Engineer: A methionine lies at the heart of this site, on a hemerythrin-like domain-containing protein from Sphingobium.

The target sequence is: MTDDIFRQHRVMIAAGEDLLATARRTPPARLEEIAQLRVRLAGLAMAHLKAEEETIVRPLMSSGRIDQIPGAAALIAECRAGHGAYSDHVRRWTLPAIDADRAGYAQALSQMLDQLRVMMEREERLLYWPALRLLGATPRETQAG

The starting minibinder is: NLKEYKENLDDMSEFIKSFKPPAKDDDGDDDEVRKYYKDNIKFGKKILDVFLSIFEEYKELVKKDSKEKKKKKKKKKR

A model of the two together, with the target as the first chain:
Amino acid sequence: MTDDIFRQHRVMIAAGEDLLATARRTPPARLEEIAQLRVRLAGLAMAHLKAEEETIVRPLMSSGRIDQIPGAAALIAECRAGHGAYSDHVRRWTLPAIDADRAGYAQALSQMLDQLRVMMEREERLLYWPALRLLGATPRETQAG
Amino acid sequence: NLKEYKENLDDMSEFIKSFKPPAKDDDGDDDEVRKYYKDNIKFGKKILDVFLSIFEEYKELVKKDSKEKKKKKKKKKR
Repeated sequence: MTDDIFRQHRVMIAAGEDLLATARRTPPARLEEIAQLRVRLAGLAMAHLKAEEETIVRPLMSSGRIDQIPGAAALIAECRAGHGAYSDHVRRWTLPAIDADRAGYAQALSQMLDQLRVMMEREERLLYWPALRLLGATPRETQAG
Repeated sequence: NLKEYKENLDDMSEFIKSFKPPAKDDDGDDDEVRKYYKDNIKFGKKILDVFLSIFEEYKELVKKDSKEKKKKKKKKKR
């Protein structure tokens, strides 16, 4: 449940590493295989963004508690900028572009995954854990309990 | 697979349509919350376009491969 968003980070990185290994394969992998793994990674990213919003960001915003986590709003903005970089990466690396320059694609993908790992570690430490502690600390007297 | 991805696209589209501020509070002190929801809608539409482009590109590749295999089969038969 609450650890799903942490696990999703691990699964996304593993899927990214599978894609990177495939992009580096000798002899070259079929373009269809790369395309399929890109779809898989994108699907995992899509599910994760929804889960992150539902579990962390929306509850913090709707409860008015975002200010109680130092730097949370700035971190959310950094994460959205990072997704902009992912968007730019996808727009640059169409399937024909990948097929034309497998080594360049693999290098760009490796750099994006490194950036993703750094941002995921920051998210988990600076946003996820503080948010879950704060939201879980809601007084029980508000629940007819 | 493509069916699961299409379902995820549909779910994400509905999720973005559900973005709106929590309970209405018309004081101006909620500028950060208001900005968050506006930015979130804009971001959601942009990232959905990216996810859609990946889907459509893969779909097109699969269709192209199917057509090329049919053409090669006809050539070998003739």

How do they fit together?

Analyst: Every structure and binding effect here is computed rather than measured. That methionine is target M46, surrounded by Y5, N8, L9 and M12 from the binder's first helix and F51 from its second. The second helix spans a mostly helical target surface, with binder Y36 near target M61 and R80 at one end, and binder E57 and Y58 near target R38 and V39 at the other.

Engineer: Is F43->L harmful or helpful?

Analyst: Neither, the predictions suggest. In the second helix, phenylalanine rests against target R80. Leucine keeps that contact and also reaches H83, so an aromatic ring seems unnecessary here. The starting design remains the current lead.

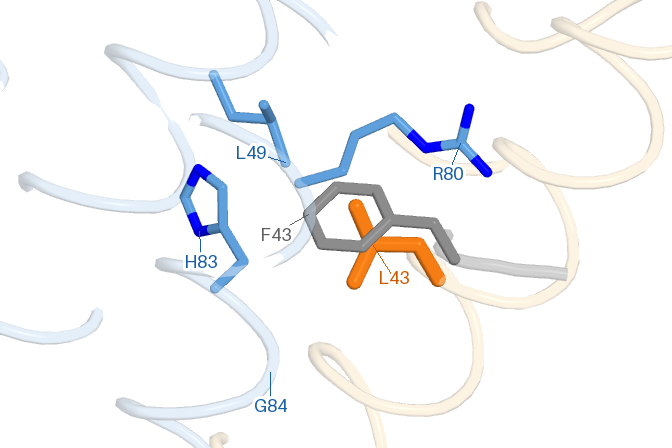
F43->L beside target R80 and H83, with the old side chain gray, the new one orange and target residues blue. Only one of the repeated predictions is pictured each time, with dashes for its possible hydrogen bonds; some don't hold up in repeat predictions, and the text doesn't count them.

Engineer: What does Y58->D do to binding?

Analyst: It greatly weakens predicted binding and is dropped. Tyrosine covers target A35, Q36 and V39, whereas the aspartate design cannot be placed reliably. A short, charged side chain probably suits this largely nonpolar patch poorly.

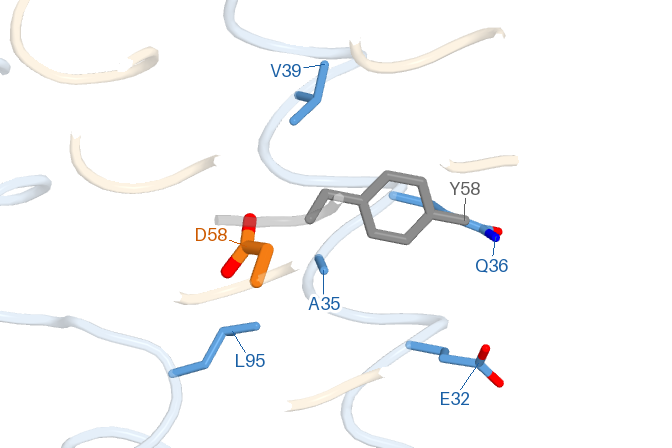
Y58->D with target A35, Q36 and V39.

Engineer: Do F51->T and Y58->F together make the binder stick better?

Analyst: No, predicted binding stays roughly where it is, and neither is kept. Phenylalanine at 58 covers the same patch as tyrosine. Binder F51 touches target A42, A45, M46, L49 and Y86, while threonine retains only M46. New contacts, binder M12 with target K50 and binder L48 with target M46, may compensate.

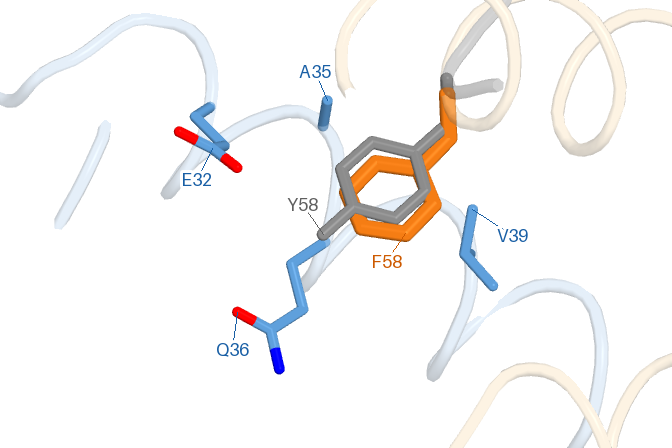
Y58->F with target A35, Q36 and V39.

Engineer: How would you describe the impact of F15->Y?

Analyst: Negligible in the model, so the current lead stands. This first-helix ring lies against target K50, E53, E54 and R58. Tyrosine keeps all but R58, and its hydroxyl brings no evident benefit.

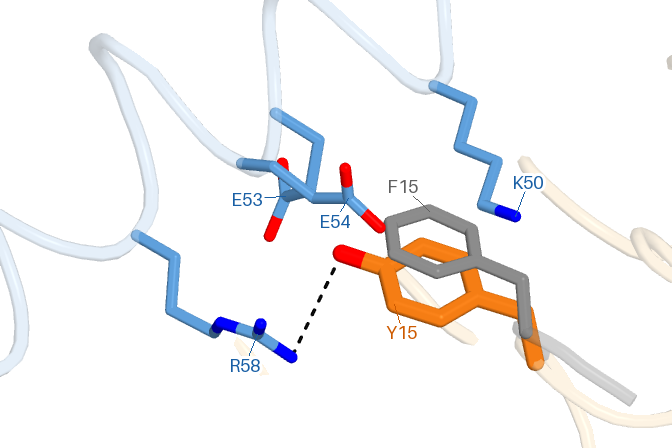
F15->Y among target K50, E53, E54 and R58.

Engineer: Do N8->T and F19->P make this a weaker binder?

Analyst: No, computed binding is essentially unchanged, and neither carries forward. Threonine touches target M46 as asparagine does. In the binder's loop, proline gives up the phenylalanine's contact with target E53, which appears dispensable in this design.

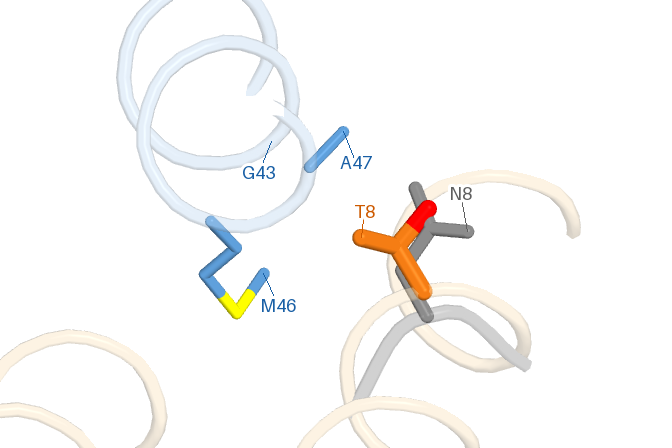
N8->T near target G43, M46 and A47.

Engineer: Is combining Y5->K with N8->Q harmful or helpful?

Analyst: Neither, by prediction, so the current lead stays. Tyrosine spans target V39, A42, G43 and M46, but lysine touches only V39. Glutamine trades the M46 contact for a hydrogen bond to the target's G43 backbone, and binder D30 comes near the like-charged target D67. Gains and losses may cancel.

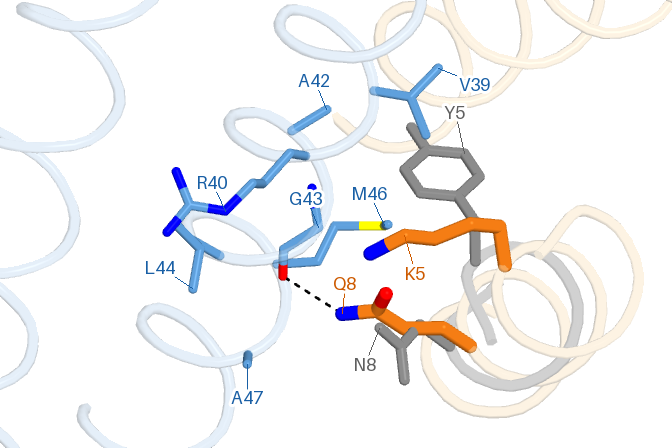
Y5->K and N8->Q with target V39, G43 and M46.

Engineer: What do Y36->F and E57->R do to binding?

Analyst: They weaken it severely in the model, and both are discarded. Binder Y36 lies against target V57, M61 and R80. Binder E57 forms a salt bridge with target R38 and a hydrogen bond to the L95 backbone. The new design has no dependable placement. Reversing the charge beside R38 is a plausible cause, though the pair does not isolate it.

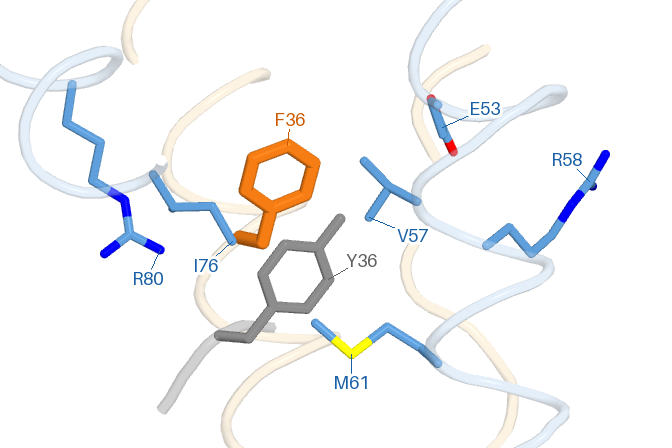
Y36->F near target V57, M61 and R80.

Engineer: Does N40->Q make the binder stick better?

Analyst: Yes, it improves predicted binding. In the second helix, asparagine hydrogen-bonds to target R80. Glutamine, one methylene longer, bonds to both R80 and E53. An amide can donate and accept hydrogen bonds, and the extra reach probably lets it serve both oppositely charged partners. This design becomes the current lead.

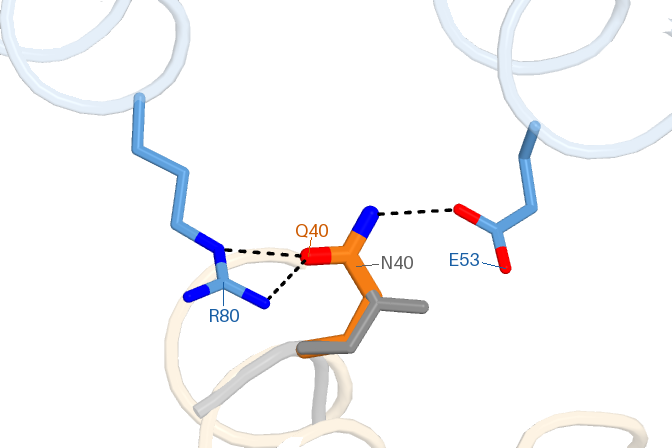
N40->Q with target E53 and R80.

Engineer: How would you describe the impact of F43->S with Y58->D?

Analyst: Strongly negative, the model suggests, so neither is kept. In the current lead, F43 touches target L49 and H83, while Y58 covers its usual patch and hydrogen-bonds to target Q36. No trustworthy arrangement emerges for the new design. Aspartate at 58 is damaging alone in the starting design, so it could account for this without any harm from serine.

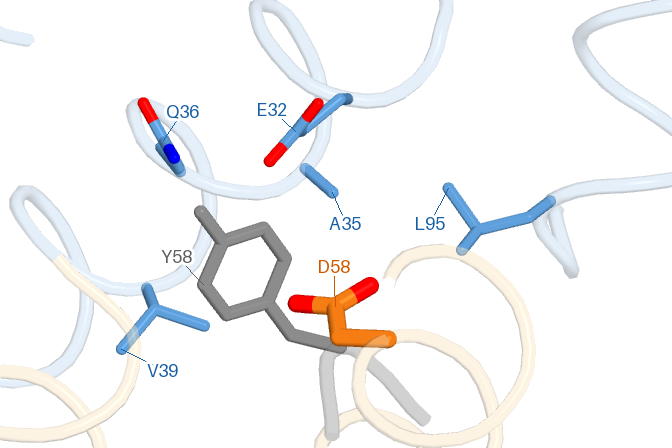
Y58->D beside target A35, Q36 and V39.

Engineer: Do N8->Q and K46->I make this a weaker binder?

Analyst: No, a stronger one by prediction, and both join Q40 in the current lead. Binder position 8 goes from resting on target M46 to grazing G43 and M46. In the second helix, lysine brushes target R91, and isoleucine brushes H83 and S87. Such faint contacts explain little.

The gain may be indirect: binder F19, I47 and F51 pick up target R58, M46 and V39 respectively, although F51 leaves A45 and Y86. Neither substitution can take the credit alone.

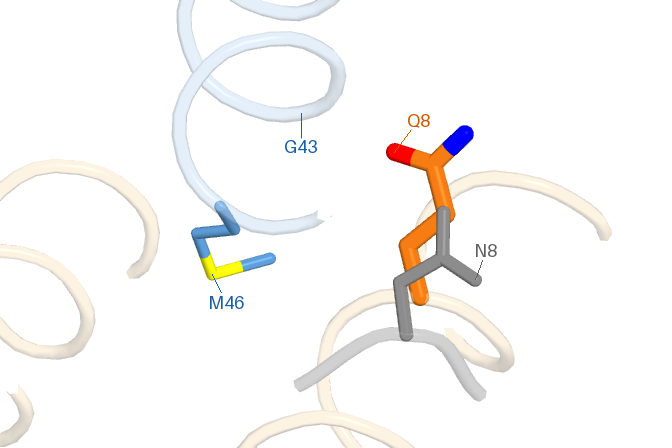
N8->Q beside target G43 and M46.

Engineer: Is L9->V with E57->H harmful or helpful?

Analyst: Harmful, according to the predictions, so the current lead stands. Valine settles against target M46, which leucine only skims. Histidine still touches target T94 and L95 but loses the glutamate's R38 salt bridge and L95 backbone hydrogen bond. That loss is the likelier cause, although the newly gained contacts of binder F19, I47 and F51 also vanish as Y5 gains others.

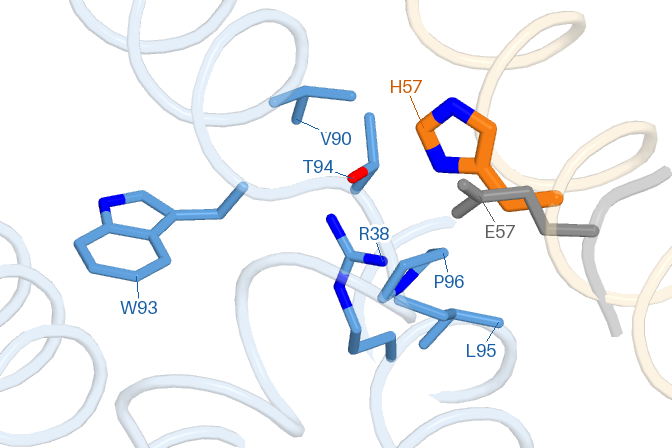
E57->H with target R38, T94 and L95.

Engineer: What do L9->Y and E57->R do to binding?

Analyst: They sharply weaken computed binding and are dropped. Tyrosine loses leucine's light touch on target M46 and finds no stable partner. Arginine pairs with target E32 instead of R38 and touches L95 without the backbone bond. The binder shifts, taking its F15 away from target E53 and E54. A new salt bridge apparently need not replace the one it displaces, though tyrosine may share the blame.

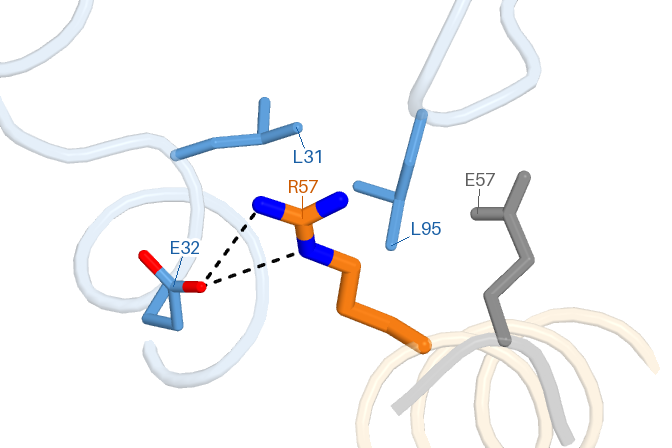
E57->R near target E32 and L95, with the old binder laid onto the new pose.

Engineer: Does Y36->H make the binder stick better?

Analyst: No, expected binding stays about level, and the current lead keeps tyrosine. Both rings lie against target V57 and M61. Tyrosine here hydrogen-bonds to target E53 and histidine to R80, perhaps an even exchange.

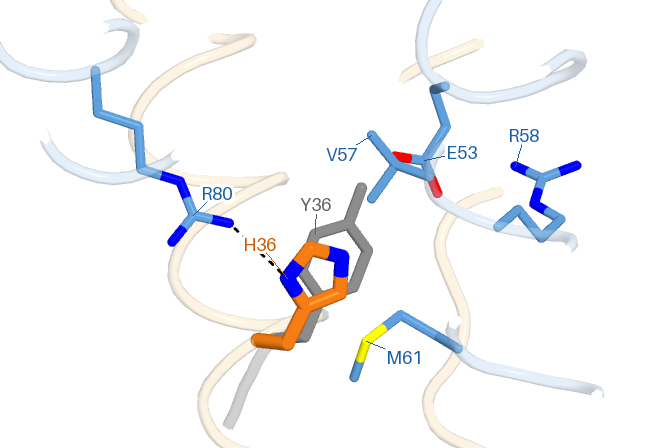
Y36->H among target E53, V57, M61 and R80.

Engineer: How would you describe the impact of Y36->W with Q40->E?

Analyst: Most likely negligible, as modelled, and neither carries forward. Both positions lose their hydrogen bonds to target E53, glutamate puts a like charge beside it, and binder V33 leaves target M61. Tryptophan, however, keeps target M61 and R80 and extends to I66, A73 and I76. That wider nonpolar contact may offset the costs.

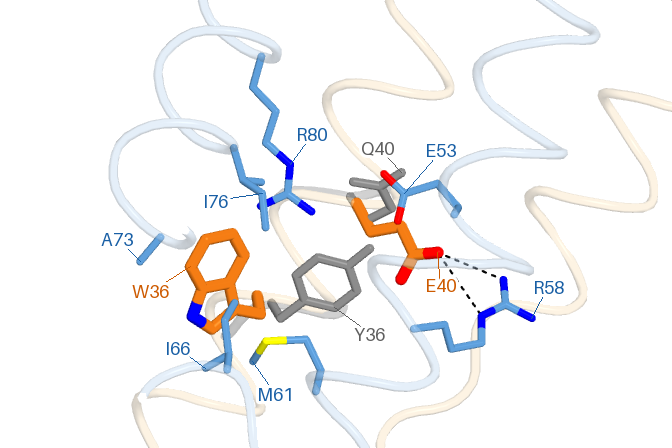
Y36->W and Q40->E with target E53, M61, I66, I76 and R80.

Engineer: Do Q8->W and F51->M make this a weaker binder?

Analyst: Yes, much weaker in the predictions, so both are discarded. Tryptophan presses on target G43, which glutamine only grazes. At 51, methionine keeps target A42 and M46 and exchanges V39 and G43 for Y86, while binder I47 loses target M46. Disturbed packing around M46 is possible, but threonine at 51 is tolerated in an earlier design, and the contacts do not clearly explain so large a drop.

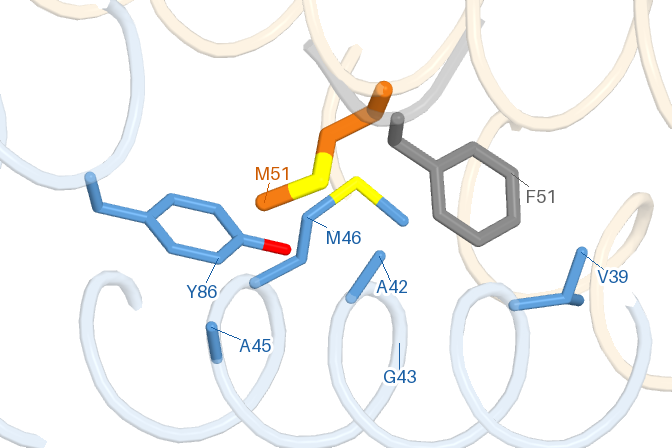
F51->M with target A42, M46 and Y86.

Engineer: Is Y36->R with F43->S harmful or helpful?

Analyst: Helpful, the model suggests, and this design becomes the current lead. Arginine exchanges tyrosine's contacts with target E53, V57, M61 and R80 for a salt bridge with D67. Phenylalanine at 43 lies against target R80 and H83, whereas serine keeps R80 and hydrogen-bonds to H83.

Binder Q8 also gains a bond to the target's G43 backbone, and the binder's F15 backbone gains one to target R58, while some packing is lost elsewhere. Better polar pairing may explain the gain, but the two substitutions' shares are unknown.

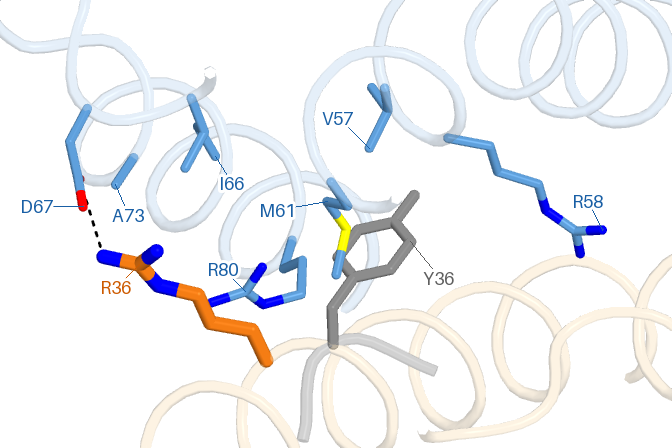
Y36->R with target M61, D67 and R80.

Engineer: What does D49->G do to binding?

Analyst: Nothing notable; predicted binding holds steady. Neither residue at this second-helix position makes lasting contact with the target, which probably explains it. Aspartate stays.

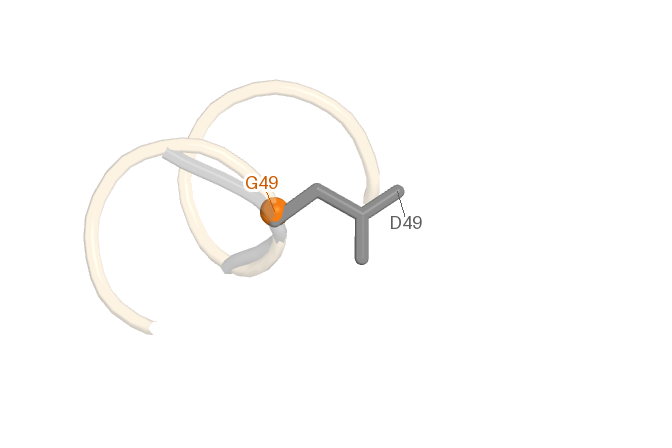
D49->G, with no target residue close enough to be drawn.

Engineer: Which design is best overall?

Analyst: The one carrying N8->Q, Y36->R, N40->Q, F43->S and K46->I. Its predicted binding is far better than the starting design's, and its interface is modelled with confidence.

Its sequence is: NLKEYKEQLDDMSEFIKSFKPPAKDDDGDDDEVRKRYKDQIKSGKIILDVFLSIFEEYKELVKKDSKEKKKKKKKKKR

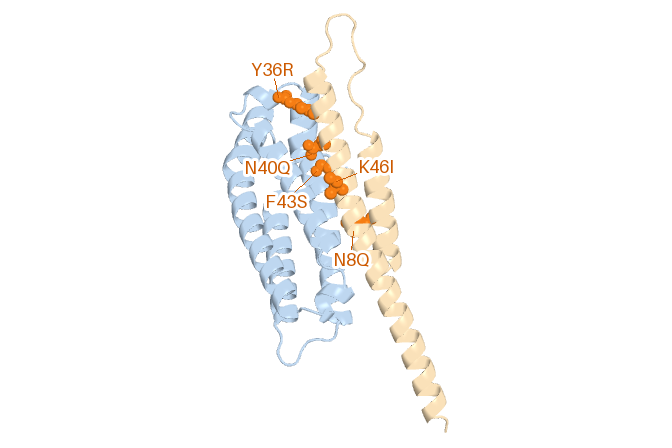
The whole final complex, with the target pale blue, the binder pale orange and side chains that differ from the start as orange spheres.

Engineer: What does this target want from a binder?

Analyst: At one end, the predictions favor an aromatic ring at binder 58 over target A35, Q36 and V39, and glutamate at binder 57 facing target R38 and the L95 backbone. In the middle, binder M12, I47 and F51 give target M46 a nonpolar surround, while binder Q8 reaches the target's G43 backbone and binder I46 rests on target H83. Those last two are supported only as a pair.

At the other end, they favor matched polar groups: glutamine at binder 40 between target E53 and R80 and, taken together, arginine at 36 for target D67 and serine at 43 for target H83. Binder positions 36 and 43 accept varied side chains.

They argue against aspartate at binder 58 and against combining tryptophan at 8 with methionine at 51. They also disfavor arginine or histidine at 57: neither appears alone, but every design that gives up that glutamate is predicted to bind worse.